The binder covered a patch of SsrA-binding protein made up of an exposed β-strand edge and the largely hydrophobic surface beside it, with charged side chains around the rim.

Target sequence: MAKPKKNAGLAPAGSTLAVNRRATFDYEILERIEAGIALLGSEVKAIRDRKISLTESYAQFQGDELYLLGAHVGEFPQAHKRNHEPLRPRKLLLHRRQLDRLRDETQRAGMTVVPLSVYLKDGRIKLELGLGRGKKVHDKRQSIKAREQKRETQRAMRERD

Starting minibinder, 74 residues: QNIVIYAPSKEEARRYLGRPGFPEHFLSKELREELKKVVKGISPDDERYYEALRKFLEENGYTLEVFPLDDEEQ

Predicted structure:
């Protein structure tokens, strides 16, 4: 049986609300870390409705604190008063030991913290972070080459006729 | 307006709530200045800080919910 590739992370089966597919293309994920997040009530509702995109998001230290930037949380129409700013910075909450370790690790060349997914566990919104190493250009070329080889094989099969 | 904090523990939530960056992401400039007056002289390590913060938020139309994550992660 093939393993569920996309659910190798921290999220319980079927609980994932958003996935950052680009992150695993760009980075080798060495470790996965659970994080909390500070939200507005309108954002909680939108995220539970899967109105969140991590596609262009990133995690960034600002001083000793870690923020989720560039994550788009769509407006929730039933928020009668004020909706949130979709791209506002959002504070990520981790144990202090984890924050300190991640800060030290990301000071090494080629290491970064990347948001991987948003999921639910026991009704609570959690973020999956990855401690990642940037992939070299040749690693990306090999991924592209594999896709081209697959297409060439399919084309050759059709042209045999 | 509801402010919801998912944090590993109550202590990590309080560390965030007591830091200078917290009110800037949720409150108007005017409310942030008023909050500073309300908590002036109270250490964020003191339980009275969080009681004052919660009361101030409720008086101004906010609610604050904190959900610790670790208590359920054993």
């Amino acid at each position: 049986m093939a393993k569920p590739k996309k659910n190798a992370g921290l999220a319980p089966a079927g609980s994932t609300l958003a996935v950052n597919r680009r992150a695993t293309f760009d980075y080798e994920i060495l470790e996965r870390i659970e994080a909390g997040i500070a939200l507005l009530g309108s954002e909680v509702k939108a995220i539970r409705d899967r109105k969140i995109s991590l596609t262009e998001s990133y995690a960034q230290f600002q001083g000793d604190e870690l923020y989720l930037l560039g994550a788009h949380v769509g407006e929730f129409p039933q928020a009668h008063k004020r909706n949130h700013e979709p791209l506002r910075p959002r504070k990520l909450l981790l144990h202090r030991r984890q924050l300190d370790r991640l800060r030290d690790e990301t000071q090494r060349a080629g290491m970064t913290v990347v948001p991987l997914s948003v999921y639910l566990k026991d009704g609570r919104i959690k973020l999956e972070l990855g401690l990642g190493r940037g992939k070299k250009v040749h690693d990306k070329r090999q991924s592209i080459k594999a896709r081209e080889q697959k297409r060439e094989t399919q084309r050759a099969m059709r042209e045999r006729d | 307006q509801n402010i919801v904090i998912y944090a590993p523990s109550k202590e990590e939530a309080r560390r965030y709530l007591g830091r200078p960056g917290f009110p800037e992401h949720f409150l108007s400039k005017e409310l942030r200045e008023e909050l500073k007056k309300v908590v002036k002289g109270i250490s964020p390590d003191d339980e009275r800080y969080y009681e004052a913060l919660r009361k101030f938020l409720e008086e101004n139309g906010y609610t604050l919910e904190v959900f610790p994550l670790d208590d359920e992660e054993q």

In the starting design, the binder's first strand paired with the target's backbone, with binder N2, V4 and Y6 hydrogen-bonded to target G41, L39 and I37, respectively. Binder I5, A7, P8 and Y16 gathered around target L93. The binder's first two helices reached across to target E65 and Y67, while its second strand and tail ran past target R124, K126 and H95. All structures and outcomes here reflect a computational view of the interface, not laboratory measurements.

## Design 1: I5->V

The edit I5->V, in the binder's first strand, was predicted to be neutral. Valine is one carbon smaller than isoleucine but has the same strand-friendly β-branching, and it still rested against target L93. Binder R19 stopped packing against target E65, at no evident cost. The starting design remained the best design so far.

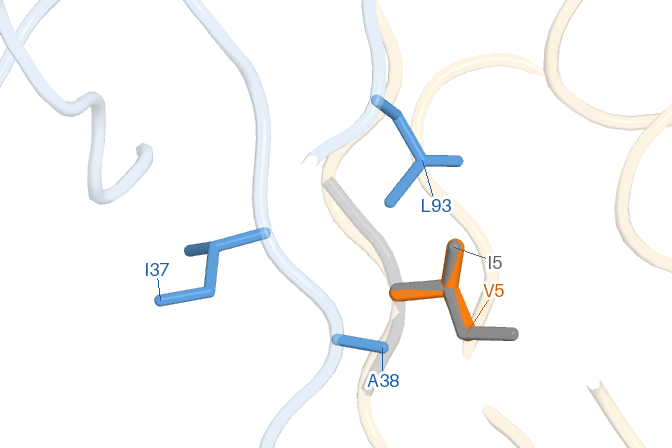
I5->V, with the old side chain in gray, the new one in orange, and target I37, A38 and L93 in blue. Each close-up shows one of several predicted models, with close polar atoms joined by dashes; a bond that most other predictions lack is treated as absent in the text.

## Design 2: D70->Q

With D70->Q in the binder's tail, the design ranked worse. The aspartate had hydrogen-bonded to target H95 while lying near the like charge of target E34. Glutamine removed that charge but found no stable partner, so losing the hydrogen bond may have outweighed any relief from repulsion. The edit was dropped.

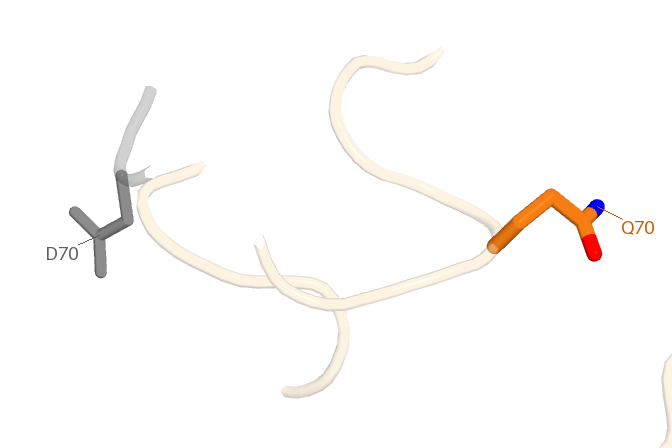
D70->Q, with the old binder superimposed on the new pose and no target residue near enough to draw.

## Design 3: Y16->F

The predicted effect of Y16->F, in the binder's first helix, was negative. Phenylalanine lacks only the tyrosine hydroxyl, and its ring lay against the same target residues, A38, K91 and L93. The contacts therefore did not explain the decline. Tyrosine was kept.

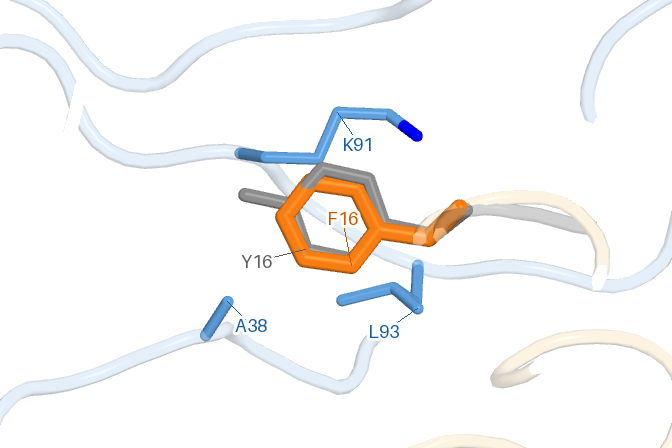
Y16->F beside target A38, K91 and L93.

## Design 4: Y6->E

Y6->E, in the binder's first strand, was predicted to be strongly deleterious. The tyrosine had bonded through its backbone to target I37 and laid its side chain against target L39, R124 and I125. With glutamate, the binder could not be placed on the target with confidence. A likely reason is that a short, charged side chain could not replace a broad ring on this mostly nonpolar surface, even with an arginine nearby. The edit was discarded.

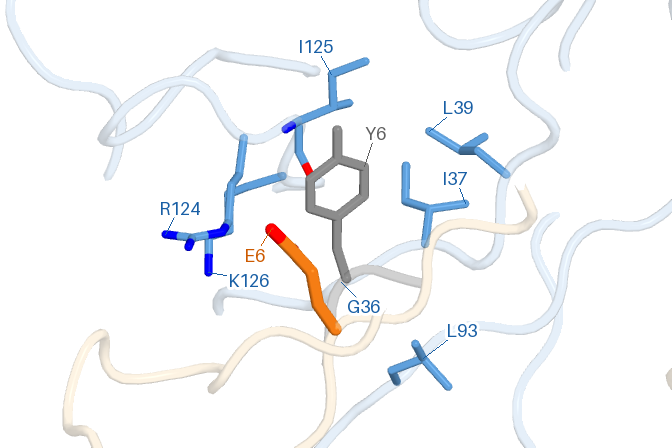
Y6->E among target residues including I37, L39, R124 and I125.

## Design 5: S9->T

S9->T, in the loop after the binder's first strand, was computed to be favorable. Serine had made no lasting contact with the target, whereas threonine just grazed target H95. Elsewhere, binder Q1 left target L40, and binder D71 came near the like charge of target D122. These shifts did not clearly account for the gain, though the added methyl group may have steadied the loop. This became the best design so far, and T9 was carried forward.

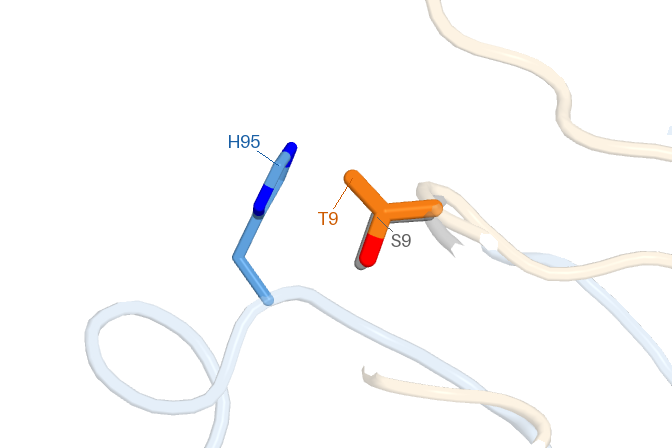
S9->T next to target H95.

## Design 6: P8->N

The design with P8->N, in the same binder loop, ranked far worse than the best design so far. Proline had nestled against target L93, L94 and H95, while asparagine hydrogen-bonded to target K126 and the backbone of target E34.

The change spread across the interface. Binder Y6 and A7 gained hydrogen bonds to target R48 and K126, respectively, and binder E12 switched from the backbone of target R96 to that of H95. Binder H25 lost target Y67, and binder P68 lost its bond to target R124. The new polar contacts apparently could not replace the proline's fit and rigidity, and the edit was not kept.

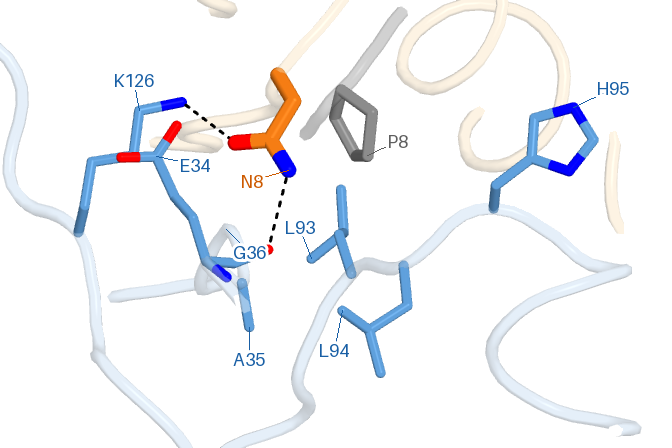
P8->N with target E34, L93, L94, H95 and K126 among the surrounding residues.

## Design 7: D70->E

D70->E, in the binder's tail, was predicted to weaken binding. Glutamate preserved the hydrogen bond to target H95, added packing against that residue and stayed near target E34. Binder Q1 regained target L40, but binder Y16 lost target A38. The local contacts offered no clear explanation, although accommodating the longer side chain may have disturbed packing elsewhere. Aspartate stayed.

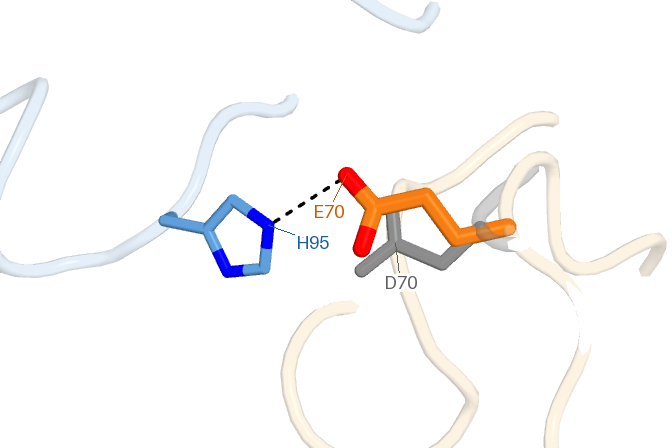
D70->E alongside target H95.

## Design 8: D70->T

At the same binder position, D70->T had a large negative predicted effect. Threonine held no steady contact with the target, so the hydrogen bond to target H95 was gone. The backbone of binder A7 gained a bond to target K126, and binder D71 moved away from target D122, but neither compensated. A β-branched residue may also have suited the tail's conformation poorly. The edit was dropped.

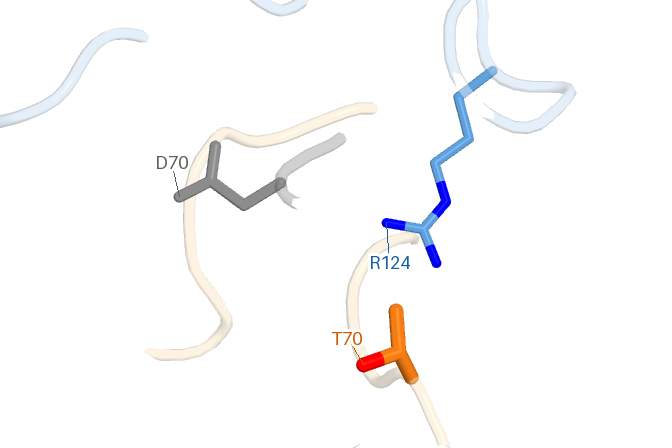
D70->T and target R124, with the old binder superimposed on the new pose.

## Design 9: N2->H

N2->H, near the start of the binder's first strand, left the ranking about the same. Both residues met target G41 through a backbone hydrogen bond, which probably made the side chain less important. Binder Q1 again touched target L40, and binder D70 no longer sat close to target E34. The edit was not carried forward.

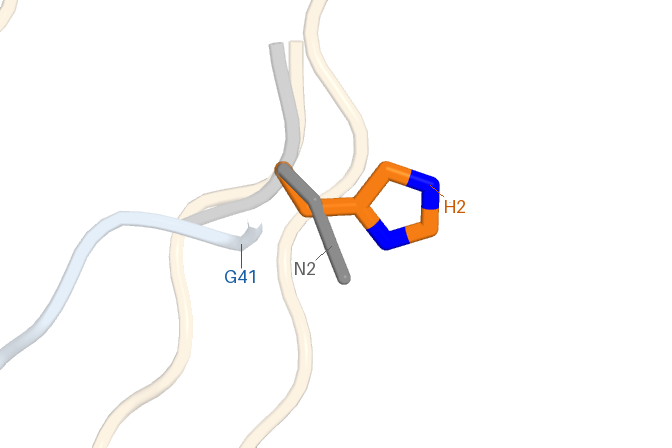
N2->H next to target G41.

## Design 10: Y16->L

Y16->L, in the binder's first helix, was computed to be highly unfavorable. Tyrosine had spanned target A38, K91 and L93, but leucine retained only L93. Binder E12, a helical turn away, also lost its hydrogen bond to the backbone of target R96. Hydrophobic character alone seemed insufficient, suggesting that the reach and flat shape of the ring mattered. Tyrosine was retained.

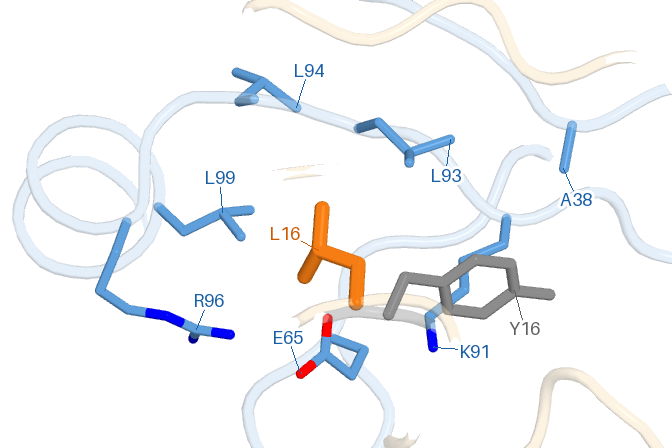
Y16->L amid target residues including A38, K91, L93 and R96.

## Design 11: V4->A

The edit V4->A, in the binder's first strand, was predicted to be deleterious. Alanine maintained the backbone pairing with target L39 but no longer reached target V44. Trimming valine removes nonpolar surface and lowers strand propensity, and either could have contributed. The best design so far was unchanged.

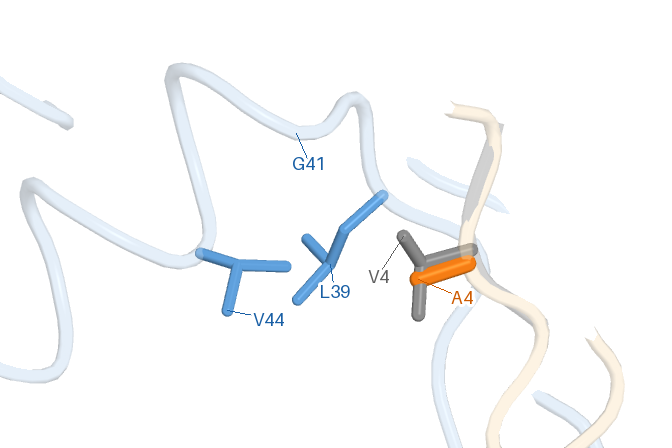
V4->A with target L39, G41 and V44.

## Design 12: Y16->A

With Y16->A in the binder's first helix, the design ranked worse. The ring's packing against target A38, K91 and L93 disappeared, replaced only by a hydrogen bond from the alanine backbone to target K91. Lost packing was the likely cost. The penalty was smaller than for leucine, however, so side-chain size alone did not set the outcome. This edit was also discarded.

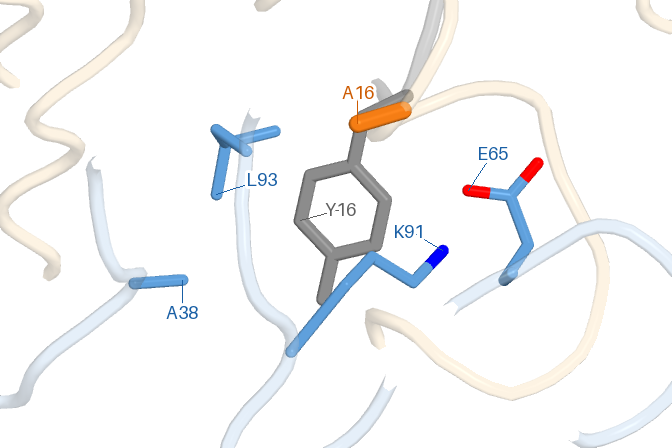
Y16->A near target A38, E65, K91 and L93.

## Design 13: P8->L

P8->L, in the loop after the binder's first strand, was predicted to weaken binding greatly. Proline had fitted against target L93, L94 and H95, and with leucine no reliable binding arrangement emerged. Since both a polar and a hydrophobic replacement fared badly, the position probably depended on proline's compact ring and its restraint of the backbone. Proline stayed.

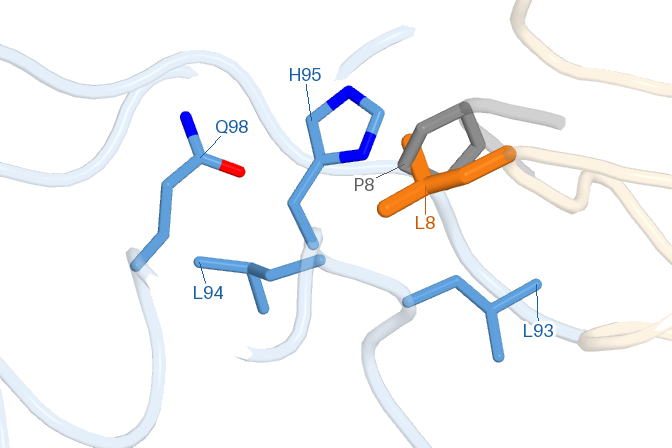
P8->L beside target L93, L94, H95 and Q98.

## Design 14: D70->H

The predicted effect of D70->H, in the binder's tail, was negative. Histidine hydrogen-bonded to target E34, turning a like-charged neighbor into a partner, but gave up the bond to target H95. Binder L69 picked up target E34, A35 and G36, while both it and binder F67 came away from target R124. That rearrangement may have cost more than the new bond supplied, and the edit was dropped.

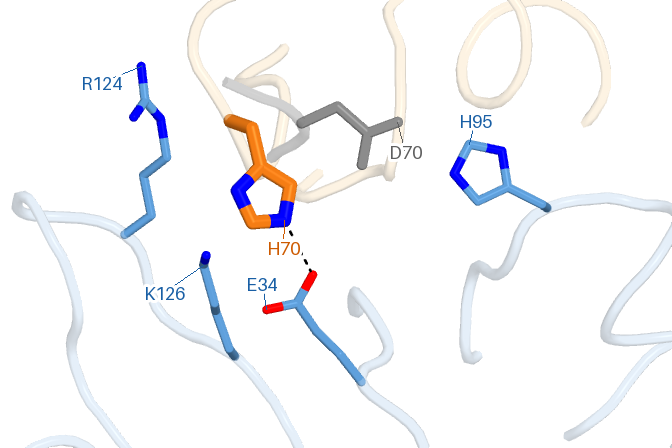
D70->H with target E34, H95, R124 and K126.

## Design 15: V4->Q

V4->Q, in the binder's first strand, was computed to be unfavorable. Glutamine kept both the backbone bond to target L39 and the packing against target V44, so no lost contact explained the result. Together with the alanine design, it suggested that a nonpolar, β-branched side chain suited this position. Valine was kept.

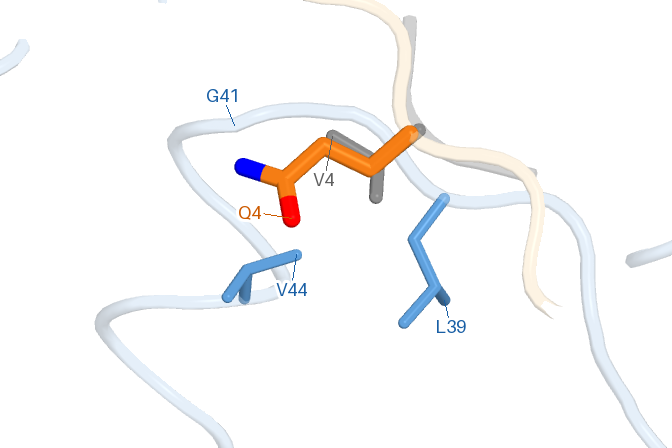
V4->Q near target L39, G41 and V44.

## Design 16: G21->S

G21->S, in the binder's second helix, was predicted to be beneficial. Glycine had made no stable contact with the target, whereas serine formed a hydrogen bond to target E65. Binder F26 also picked up packing against target L39. A small hydroxyl-bearing side chain is a good donor for a carboxylate, and it plausibly added this bond without crowding its neighbors. Carrying both T9 and S21, this became the best design so far.

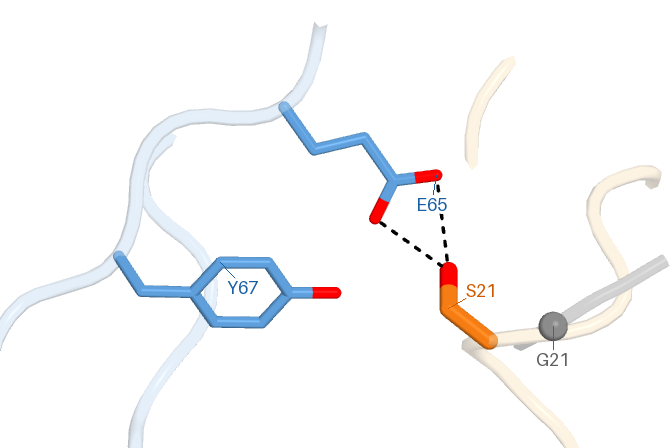
G21->S beside target E65 and Y67.

## Design 17: Y16->F

Y16->F, now made in the binder carrying T9 and S21, was predicted to be neutral. As before, phenylalanine preserved the packing against target A38, K91 and L93. The same edit had ranked worse in the starting design, so the value of the hydroxyl may have depended on the rest of the binder, though the contacts did not show how. Tyrosine remained in place.

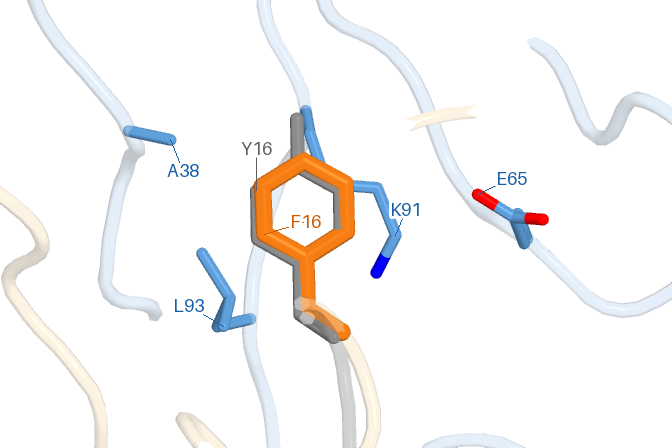
Y16->F with target A38, E65, K91 and L93.

## The best design overall

Design 16, with S9->T/G21->S, was the best overall. It ranked far better than the starting design, and its interface was predicted with confidence.

Final sequence: QNIVIYAPTKEEARRYLGRPSFPEHFLSKELREELKKVVKGISPDDERYYEALRKFLEENGYTLEVFPLDDEEQ

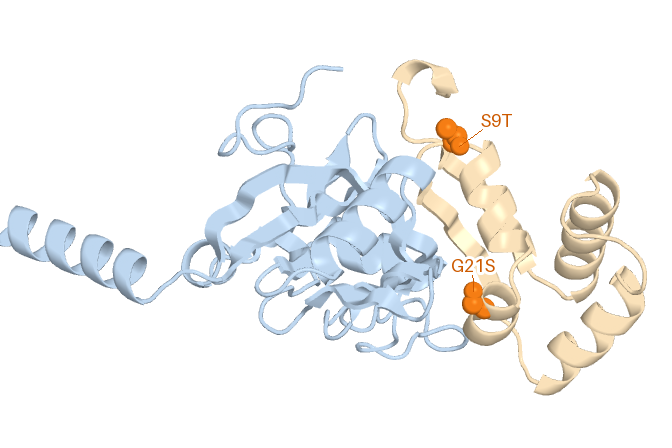
The whole final complex, with the target in pale blue, the binder in pale orange and the side chains from S9->T/G21->S as orange spheres.

## What this target wants from a binder

The predictions favored a binder strand paired with the backbone of target I37, L39 and G41, supported by close packing around target L93. On the binder, this meant valine at position 4 against target V44, tyrosine at 6 against target L39, R124 and I125, and proline at 8 against target L93, L94 and H95. Binder position 16 did best with an aromatic ring across target A38, K91 and L93, and tyrosine was more dependable than phenylalanine. Valine at binder position 5 and histidine at 2 were tolerated.

Around that core, the predictions favored small polar side chains on the binder: threonine at 9 beside target H95, serine at 21 bonding to target E65, and aspartate at 70 bonding to target H95. They disfavored glutamate at 6, asparagine or leucine at 8, leucine or alanine at 16, and alanine or glutamine at 4. They also disfavored every replacement tried for binder D70, including those that removed its charge, so a nearby like charge was not in itself a good reason to change a residue.